Q: The target is a bacterial ArsR family transcriptional regulator.

Target sequence: MMDRSQVEKISKALADETRLMIFEAISGKAEMNCGEIVELRGITPATVSHHLKILQEAGLIECHRSGQFVYSSALRNTIKEYTRALSRMARGGKSSSSRRVSMRGH

Starting nanobody, numbered sequentially along its chain: QVQLVESGGGLVRPGGSLRLSCAASGSTSSISSMGWYRQAPGKQRELVARIFAAGVKKYADSVKGRFTISRDNAKNAVYLQMNSLKPEDTAVYYCNAKVSDEGFLEYWGQGTQVTVSS

Predicted starting complex, target first:
């Protein structure tokens, strides 16, 4: 089960519009190389590498080198566990009737 | 450059436990994930477990619930606790580190033998 510290780190990794777009693009394919990402947004290879580093450190993607190319693929279990953890935090408990009325001398 | 030194392999009976250790040294600040692979005779090397810098963990289906990967960031070390060992877990286990700087280079340890036999 993903803890709050891991949720925070993944949230920080997703907190960038360009990085979200890159993550979405990688997630839409089985595997995506760096050149495809550069062409997607017209950003520099160095900028792409920076974003891939952050996404891989968070465990949202996995990158590997094959020849002269770097390939990326999504680690779908990570985002699945992350969304489940957020949902649990947002619900707070088992019942929608858990609302408490603070009453003194009404 | 990163150097990886493994330890903790050995001979154990089925149902037994072993703990593998891997210490990383050298240029360790760019390590994005560390993991364990294994290779049995006549088989391809396969992922066993990987841990990412954020603490996210990935396991091969065959070891889920039996093996636990952990990391000590202060020591740049990764561990594999192997419980309920089976004869099919017999293999050479290799430590791997993936370095995010320039091309996501991978570094490998020398391997440590794990033999599960009655």
């Amino acid at each position: 089960m993903m803890d709050r510290s891991q949720v925070e780190k993944i949230s920080k990794a997703l907190a960038d519009e360009t990085r979200l777009m890159i993550f979405e693009a990688i997630s839409g394919k089985a595997e995506m190389n760096c050149g495809e990402i550069v062409e997607l947004r017209g950003i520099t290879p160095a900028t792409v590498s920076h974003h891939l580093k952050i996404l891989q450190e968070a465990g949202l993607i996995e990158c590997h080198r094959s020849g002269q190319f770097v390939y990326s693929s999504a680690l779908r279990n990570t985002i699945k566990e992350y969304t489940r953890a957020l949902s649990r935090m947002a619900r707070g408990g088992k019942s929608s009737s858990s609302r408490r009325v603070s009453m003194r001398g009404h | 450059q990163v150097q990886l030194v493994e330890s903790g392999g050995g001979l154990v009976r089925p149902g037994g436990s072993l703990r593998l250790s891997c210490a990383a040294s050298g240029s360790t600040s760019s390590i994005s994930s560390m993991g364990w692979y294994r290779q049995a005779p006549g088989k391809q090397r396969e992922l066993v477990a990987r841990i990412f810098a954020a603490g996210v963990k990935k396991y091969a289906d065959s070891v889920k619930g039996r093996f636990t990967i952990s990391r000590d960031n202060a020591k740049n070390a990764v561990y594999l606790q192997m419980n309920s060992l089976k004869p099919e877990d017999t293999a050479v286990y290799y430590c791997n580190a993936k370095v995010s700087d320039e091309g996501f280079l991978e570094y490998w340890g020398q391997g440590t033998q794990v033999t599960v036999s009655s």

A: All structures and binding effects here are computed predictions, not experimental measurements.

Q: What does the first trial, G55S in the binder's CDR2, do?

A: The mutant is predicted to bind much more weakly, so the starting design remains the baseline. Gly55 makes a backbone hydrogen bond to target Gln6. The serine version has no reliably modelled placement, so contacts cannot explain the loss.

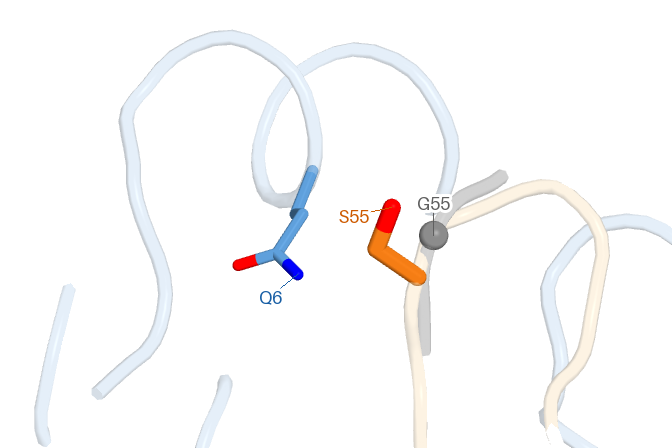
G55S is shown beside target Gln6, with the old side chain in gray, the new one in orange and target residues in blue. These views use one predicted model apiece and draw its polar contacts as dashes; the text counts only contacts that most of the models share.

Q: What about K58E, also in CDR2?

A: Predicted binding is about the same, and the baseline stays. Binder Lys58 forms a salt bridge with target Glu62 and rests against target Leu75. Glutamate loses the bridge and only grazes the leucine, but binder Arg50 and Lys98 now pair with Glu62, which may compensate.

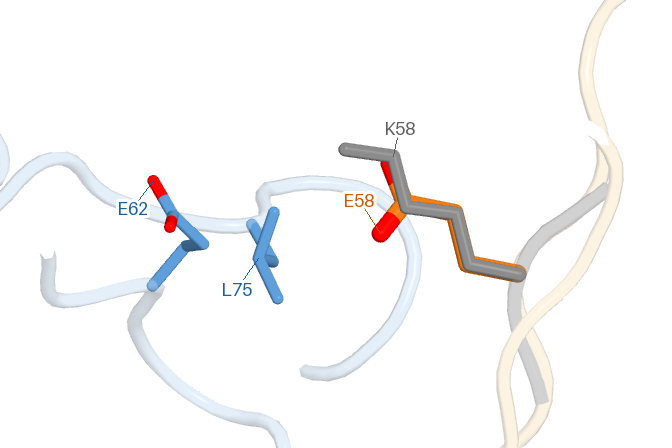
K58E is shown with target Glu62 and Leu75.

Q: How does A54T fare in the same loop?

A: It is predicted to bind more weakly and is dropped. Ala54 sits against target Lys9 and Ala58, with a backbone-to-backbone hydrogen bond to target Glu57. Threonine keeps these and adds a hydrogen bond to the Ala58 backbone, so its branched bulk may cost more than that bond returns.

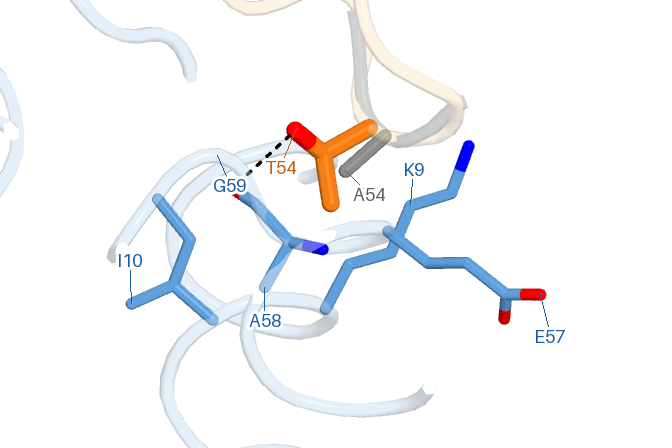
A54T is shown with target Lys9, Glu57 and Ala58.

Q: And S100Y, in CDR3?

A: This design is predicted to bind more tightly and becomes the baseline. Serine touches only target Lys53, whereas tyrosine also reaches Ser49, Leu52 and Cys63. The ring probably helps by covering more of the target helix. Binder Phe104 also shifts, leaving target Leu52 and Gln56 for His64 and a backbone hydrogen bond to Arg65.

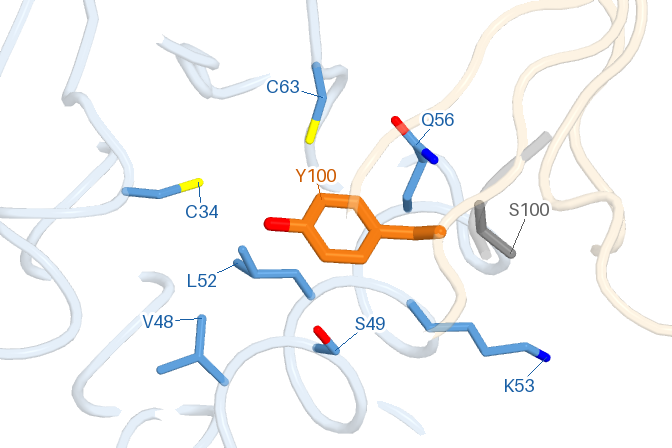
S100Y is shown with target Ser49, Leu52, Lys53 and Cys63.

Q: What happens with K98R/F104Y, both in CDR3?

A: The pair is predicted to bind more weakly, and neither mutation is kept. Arginine preserves Lys98's hydrogen bond to the backbone of target Cys63. Tyrosine retains Phe104's contacts with target Cys63, Arg65 and Val70 but loses His64. That may matter, although either mutation could be responsible.

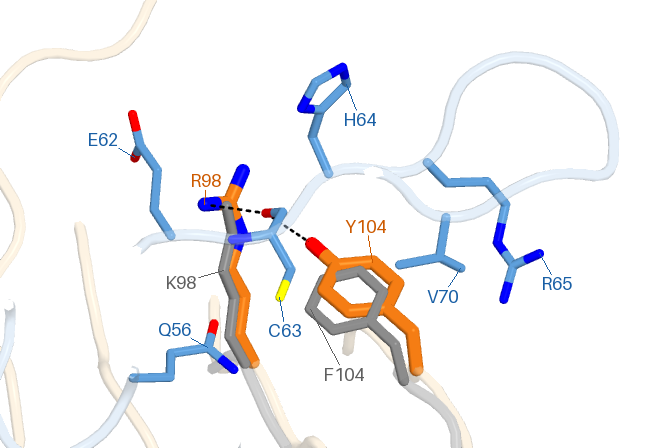
K98R/F104Y is shown with target Cys63, His64, Arg65 and Val70.

Q: What does S32T do in CDR1?

A: It is predicted to bind more tightly, so it joins S100Y in the baseline. Ser32 lies against target Gln56, while threonine also meets target Lys53 and Glu57. Its extra methyl group plausibly fills space along the helix, even though binder Phe52 loses touch with Gln56.

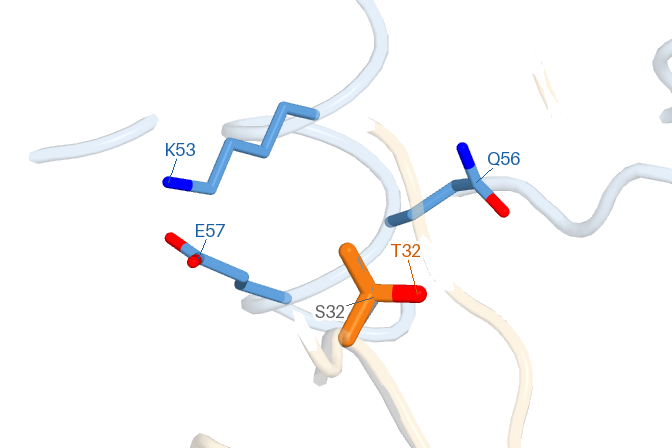
S32T is shown with target Lys53, Gln56 and Glu57.

Q: How about A54V?

A: The valine version is predicted to bind more weakly, so alanine stays. Valine keeps the contacts with target Lys9 and Ala58 and the backbone bond to Glu57, and adds packing against Glu57. As with threonine, a branched side chain may crowd this close approach of the backbones.

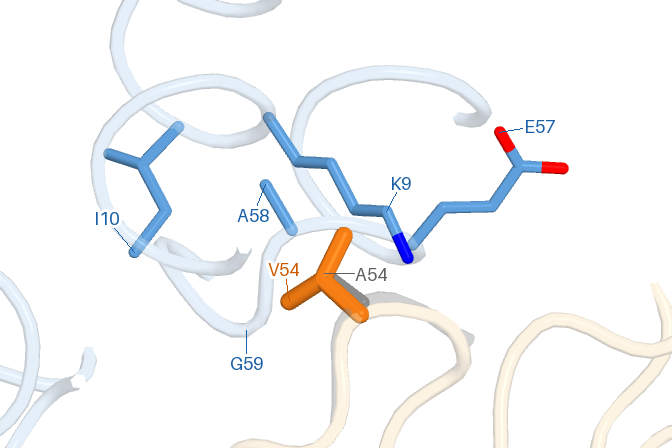
A54V is shown with target Lys9, Glu57 and Ala58.

Q: What comes of Y100F, which removes the hydroxyl?

A: Predicted binding is essentially unchanged, and Tyr100 stays. Phenylalanine loses target Ser49 but still meets Leu52, Lys53, Gln56 and Cys63. Elsewhere, binder Thr32 and Phe52 gain interactions with target Gln56, and binder Arg50 pairs with target Glu62. The ring appears to matter more than its hydroxyl.

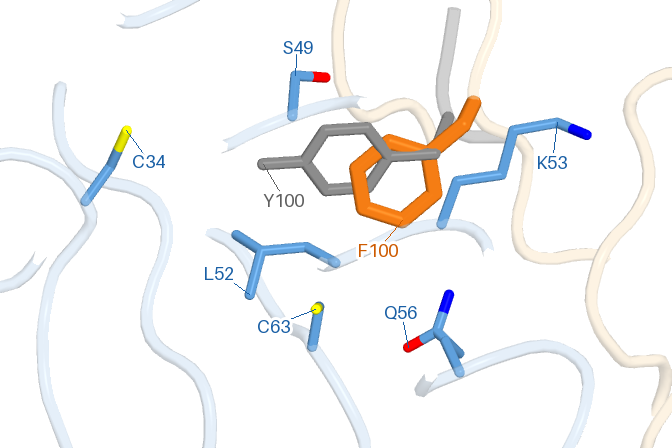
Y100F is shown with target Ser49, Leu52, Lys53, Gln56 and Cys63.

Q: What does G55S do on the current baseline?

A: It is predicted to bind more weakly and is set aside again. The backbone bond to target Gln6 survives, and binder Val56 and Phe104 gain contacts with target Gly59 and Arg65, respectively. None of this explains the loss; perhaps the loop needs a backbone shape that glycine adopts more easily.

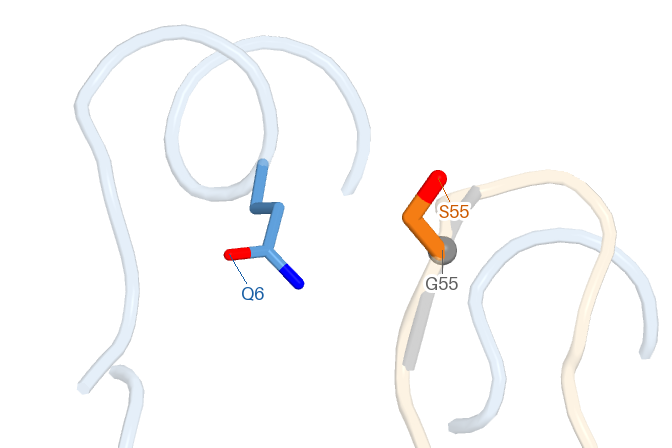
G55S is shown with target Gln6.

Q: What about A53K/V99A, in CDR2 and CDR3?

A: The double mutant is predicted to bind more tightly, and both mutations enter the baseline. Binder Lys53 keeps alanine's packing and backbone bond with target Glu57 and adds a salt bridge to it. Binder Ser29 also gains a backbone hydrogen bond to the target's own Lys53. Position 99 has no lasting target contact with either side chain, so the charge pair is the likelier cause, though no trial separates the mutations.

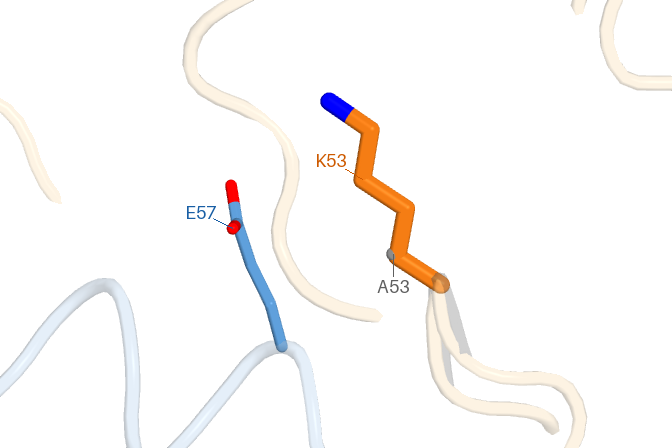
A53K is shown with target Glu57.

Q: How does F104Q fare?

A: It is predicted to bind more weakly and is not kept. Phe104 lies against target Cys63, His64 and Val70, with a backbone bond to Arg65. Glutamine gains a hydrogen bond to target Gln56 but gives up His64 and Arg65, and binder Ser29 loses its bond too. A broad ring seems to suit these strands better than a flexible polar group.

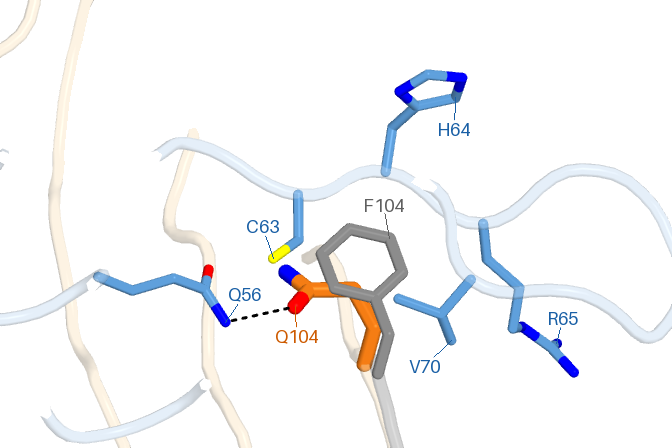
F104Q is shown with target Gln56, Cys63, His64, Arg65 and Val70.

Q: And T32L/F104M?

A: This design is predicted to bind far more weakly, so the baseline holds. It replaces both the threonine against the target helix and the ring against the target strands. No dependable arrangement of the complex emerges, leaving the new contacts and each mutation's share unknown.

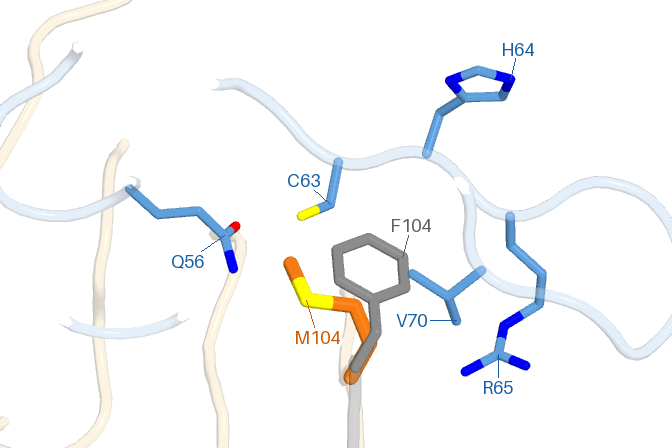
F104M is shown with target Cys63, His64, Arg65 and Val70.

Q: What does K58R/E102G do, across CDR2 and CDR3?

A: It is predicted to bind more weakly, and both mutations are dropped. Arginine maintains the salt bridge to target Glu62 and adds contact with Leu75, while position 102 only brushes target Ser49 before and after. Binder Ser29 loses its hydrogen bond. Glycine might loosen CDR3, but its effect is not isolated.

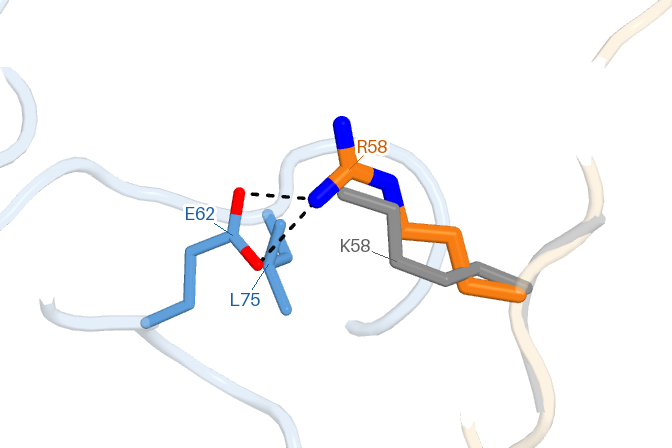
K58R is shown with target Glu62 and Leu75.

Q: What about E102A by itself?

A: Predicted binding is much the same, so Glu102 remains. Glutamate hardly reaches target Ser49, whereas alanine makes a backbone hydrogen bond to it. The acidic side chain appears to contribute little.

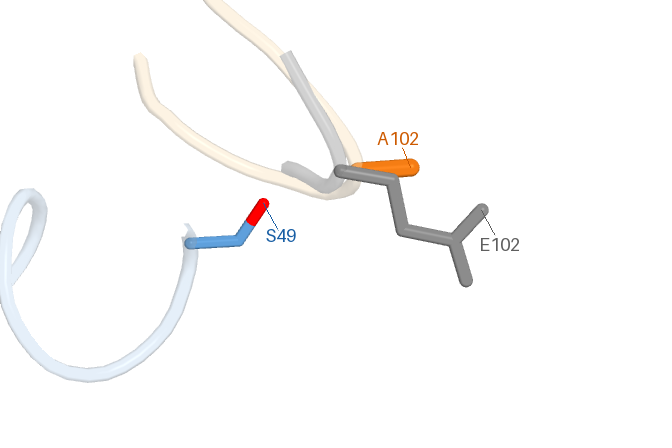
E102A is shown with target Ser49.

Q: How does F52V/V56L, within CDR2, turn out?

A: The pair is predicted to bind much more weakly and is discarded. Phe52 covers target Gly59, Glu62 and Leu75, but valine reaches only Gly59. Leucine keeps Val56's contact with target Thr78 and extends to Met2 and Gln6. Binder Lys53 loses its backbone bond to target Glu57, suggesting that the mutations together unseat the loop.

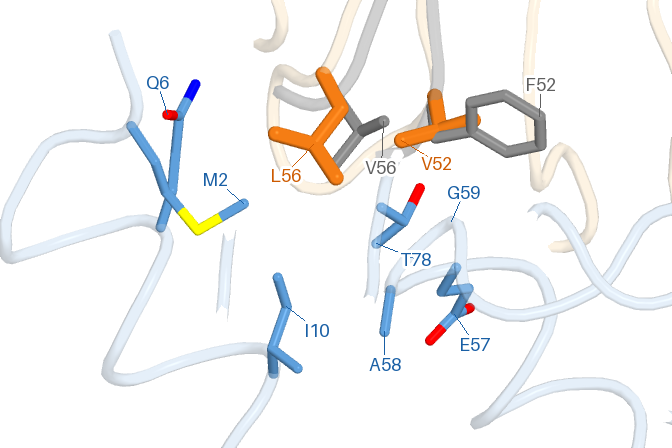
F52V/V56L is shown with target Met2, Gln6, Glu57, Gly59 and Thr78.

Q: What happens with Y100I/F104M?

A: It is predicted to bind more weakly, so both rings stay. Isoleucine keeps target Ser49 and Lys53 but loses Leu52. Methionine lies along target His64, Arg65 and Val70 but loses Cys63, and binder Ser29's bond also disappears. Hydrophobic character alone may not replace the shape of these rings.

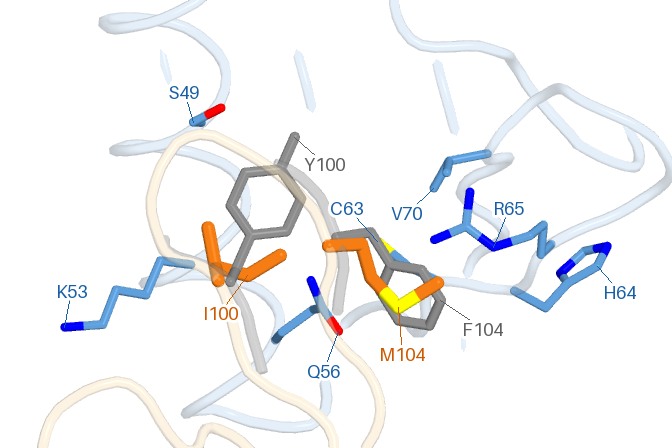
Y100I/F104M is shown with target Ser49, Lys53, Cys63, His64, Arg65 and Val70.

Q: And V56T/E102L?

A: This combination is predicted to bind far more weakly and is not adopted. Threonine still touches target Thr78 and adds a hydrogen bond to the backbone of target Ala58. Leu102 trades a glancing contact with target Ser49 for packing against Ala46. These contacts do not account for so large a loss.

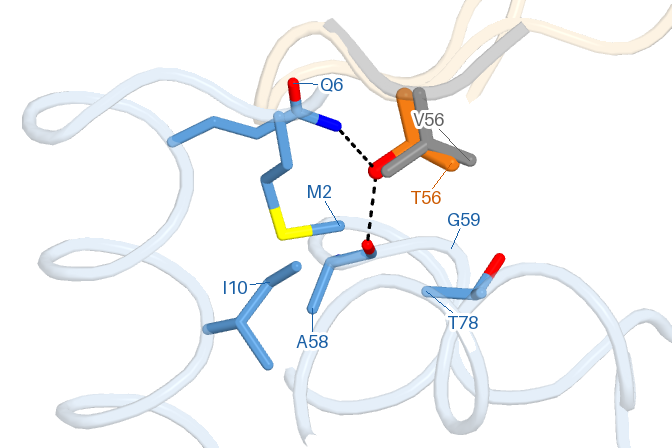
V56T is shown with target Ala58 and Thr78.

Q: What does I31H/A54M do, in CDR1 and CDR2?

A: It is predicted to bind more weakly, leaving the baseline unchanged. Position 31 only skims target Glu57 either way. Met54 keeps alanine's interactions and adds packing against Glu57, as valine does. Crowding at 54 would fit the earlier trials, though histidine may contribute and binder Ser29 again loses its bond.

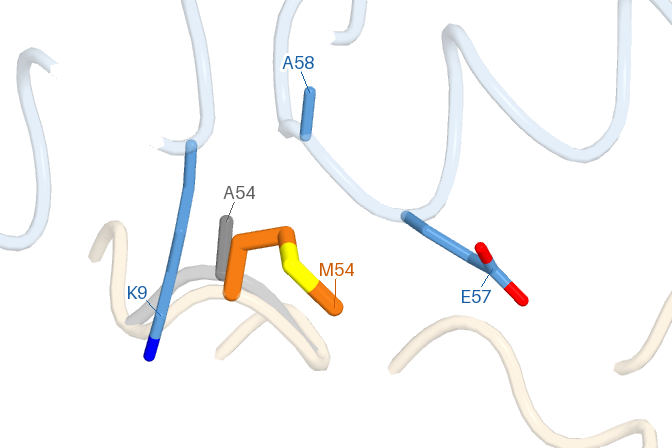
A54M is shown with target Lys9, Glu57 and Ala58.

Q: Which design comes out best overall?

A: The one carrying S32T/A53K/V99A/S100Y. It is predicted to bind much more tightly than the starting nanobody, with a confidently modelled interface.

Final sequence: QVQLVESGGGLVRPGGSLRLSCAASGSTSSITSMGWYRQAPGKQRELVARIFKAGVKKYADSVKGRFTISRDNAKNAVYLQMNSLKPEDTAVYYCNAKAYDEGFLEYWGQGTQVTVSS

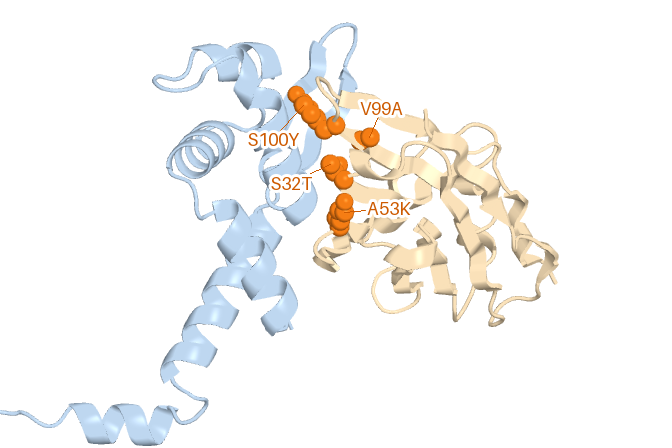
The whole final complex is shown with the target in pale blue, the binder in pale orange and the side chains that differ from the start as orange spheres.

Q: What does this target want from a binder?

A: The predictions favor aromatic rings in CDR3: tyrosine or phenylalanine at 100 against target Leu52 and Lys53, and phenylalanine at 104 against target Cys63, His64 and Val70. In CDR1, they favor a compact threonine at 32 along the target helix.

In CDR2, they favor backbone bonds from positions 53 and 54 to target Glu57, probably reinforced by lysine at 53. Ala54 and Gly55 are best left small, and Phe52 and Val56 are worth preserving, although the evidence for those two comes from paired mutations. Binder Lys58 and Lys98 pair with target Glu62, but 58 tolerates a charge reversal, perhaps because other basic residues take over.

The predictions argue against adding bulk at 54 or 55 and against replacing the interface rings with nonaromatic side chains. An extra hydrogen bond or contact does not by itself mean tighter predicted binding.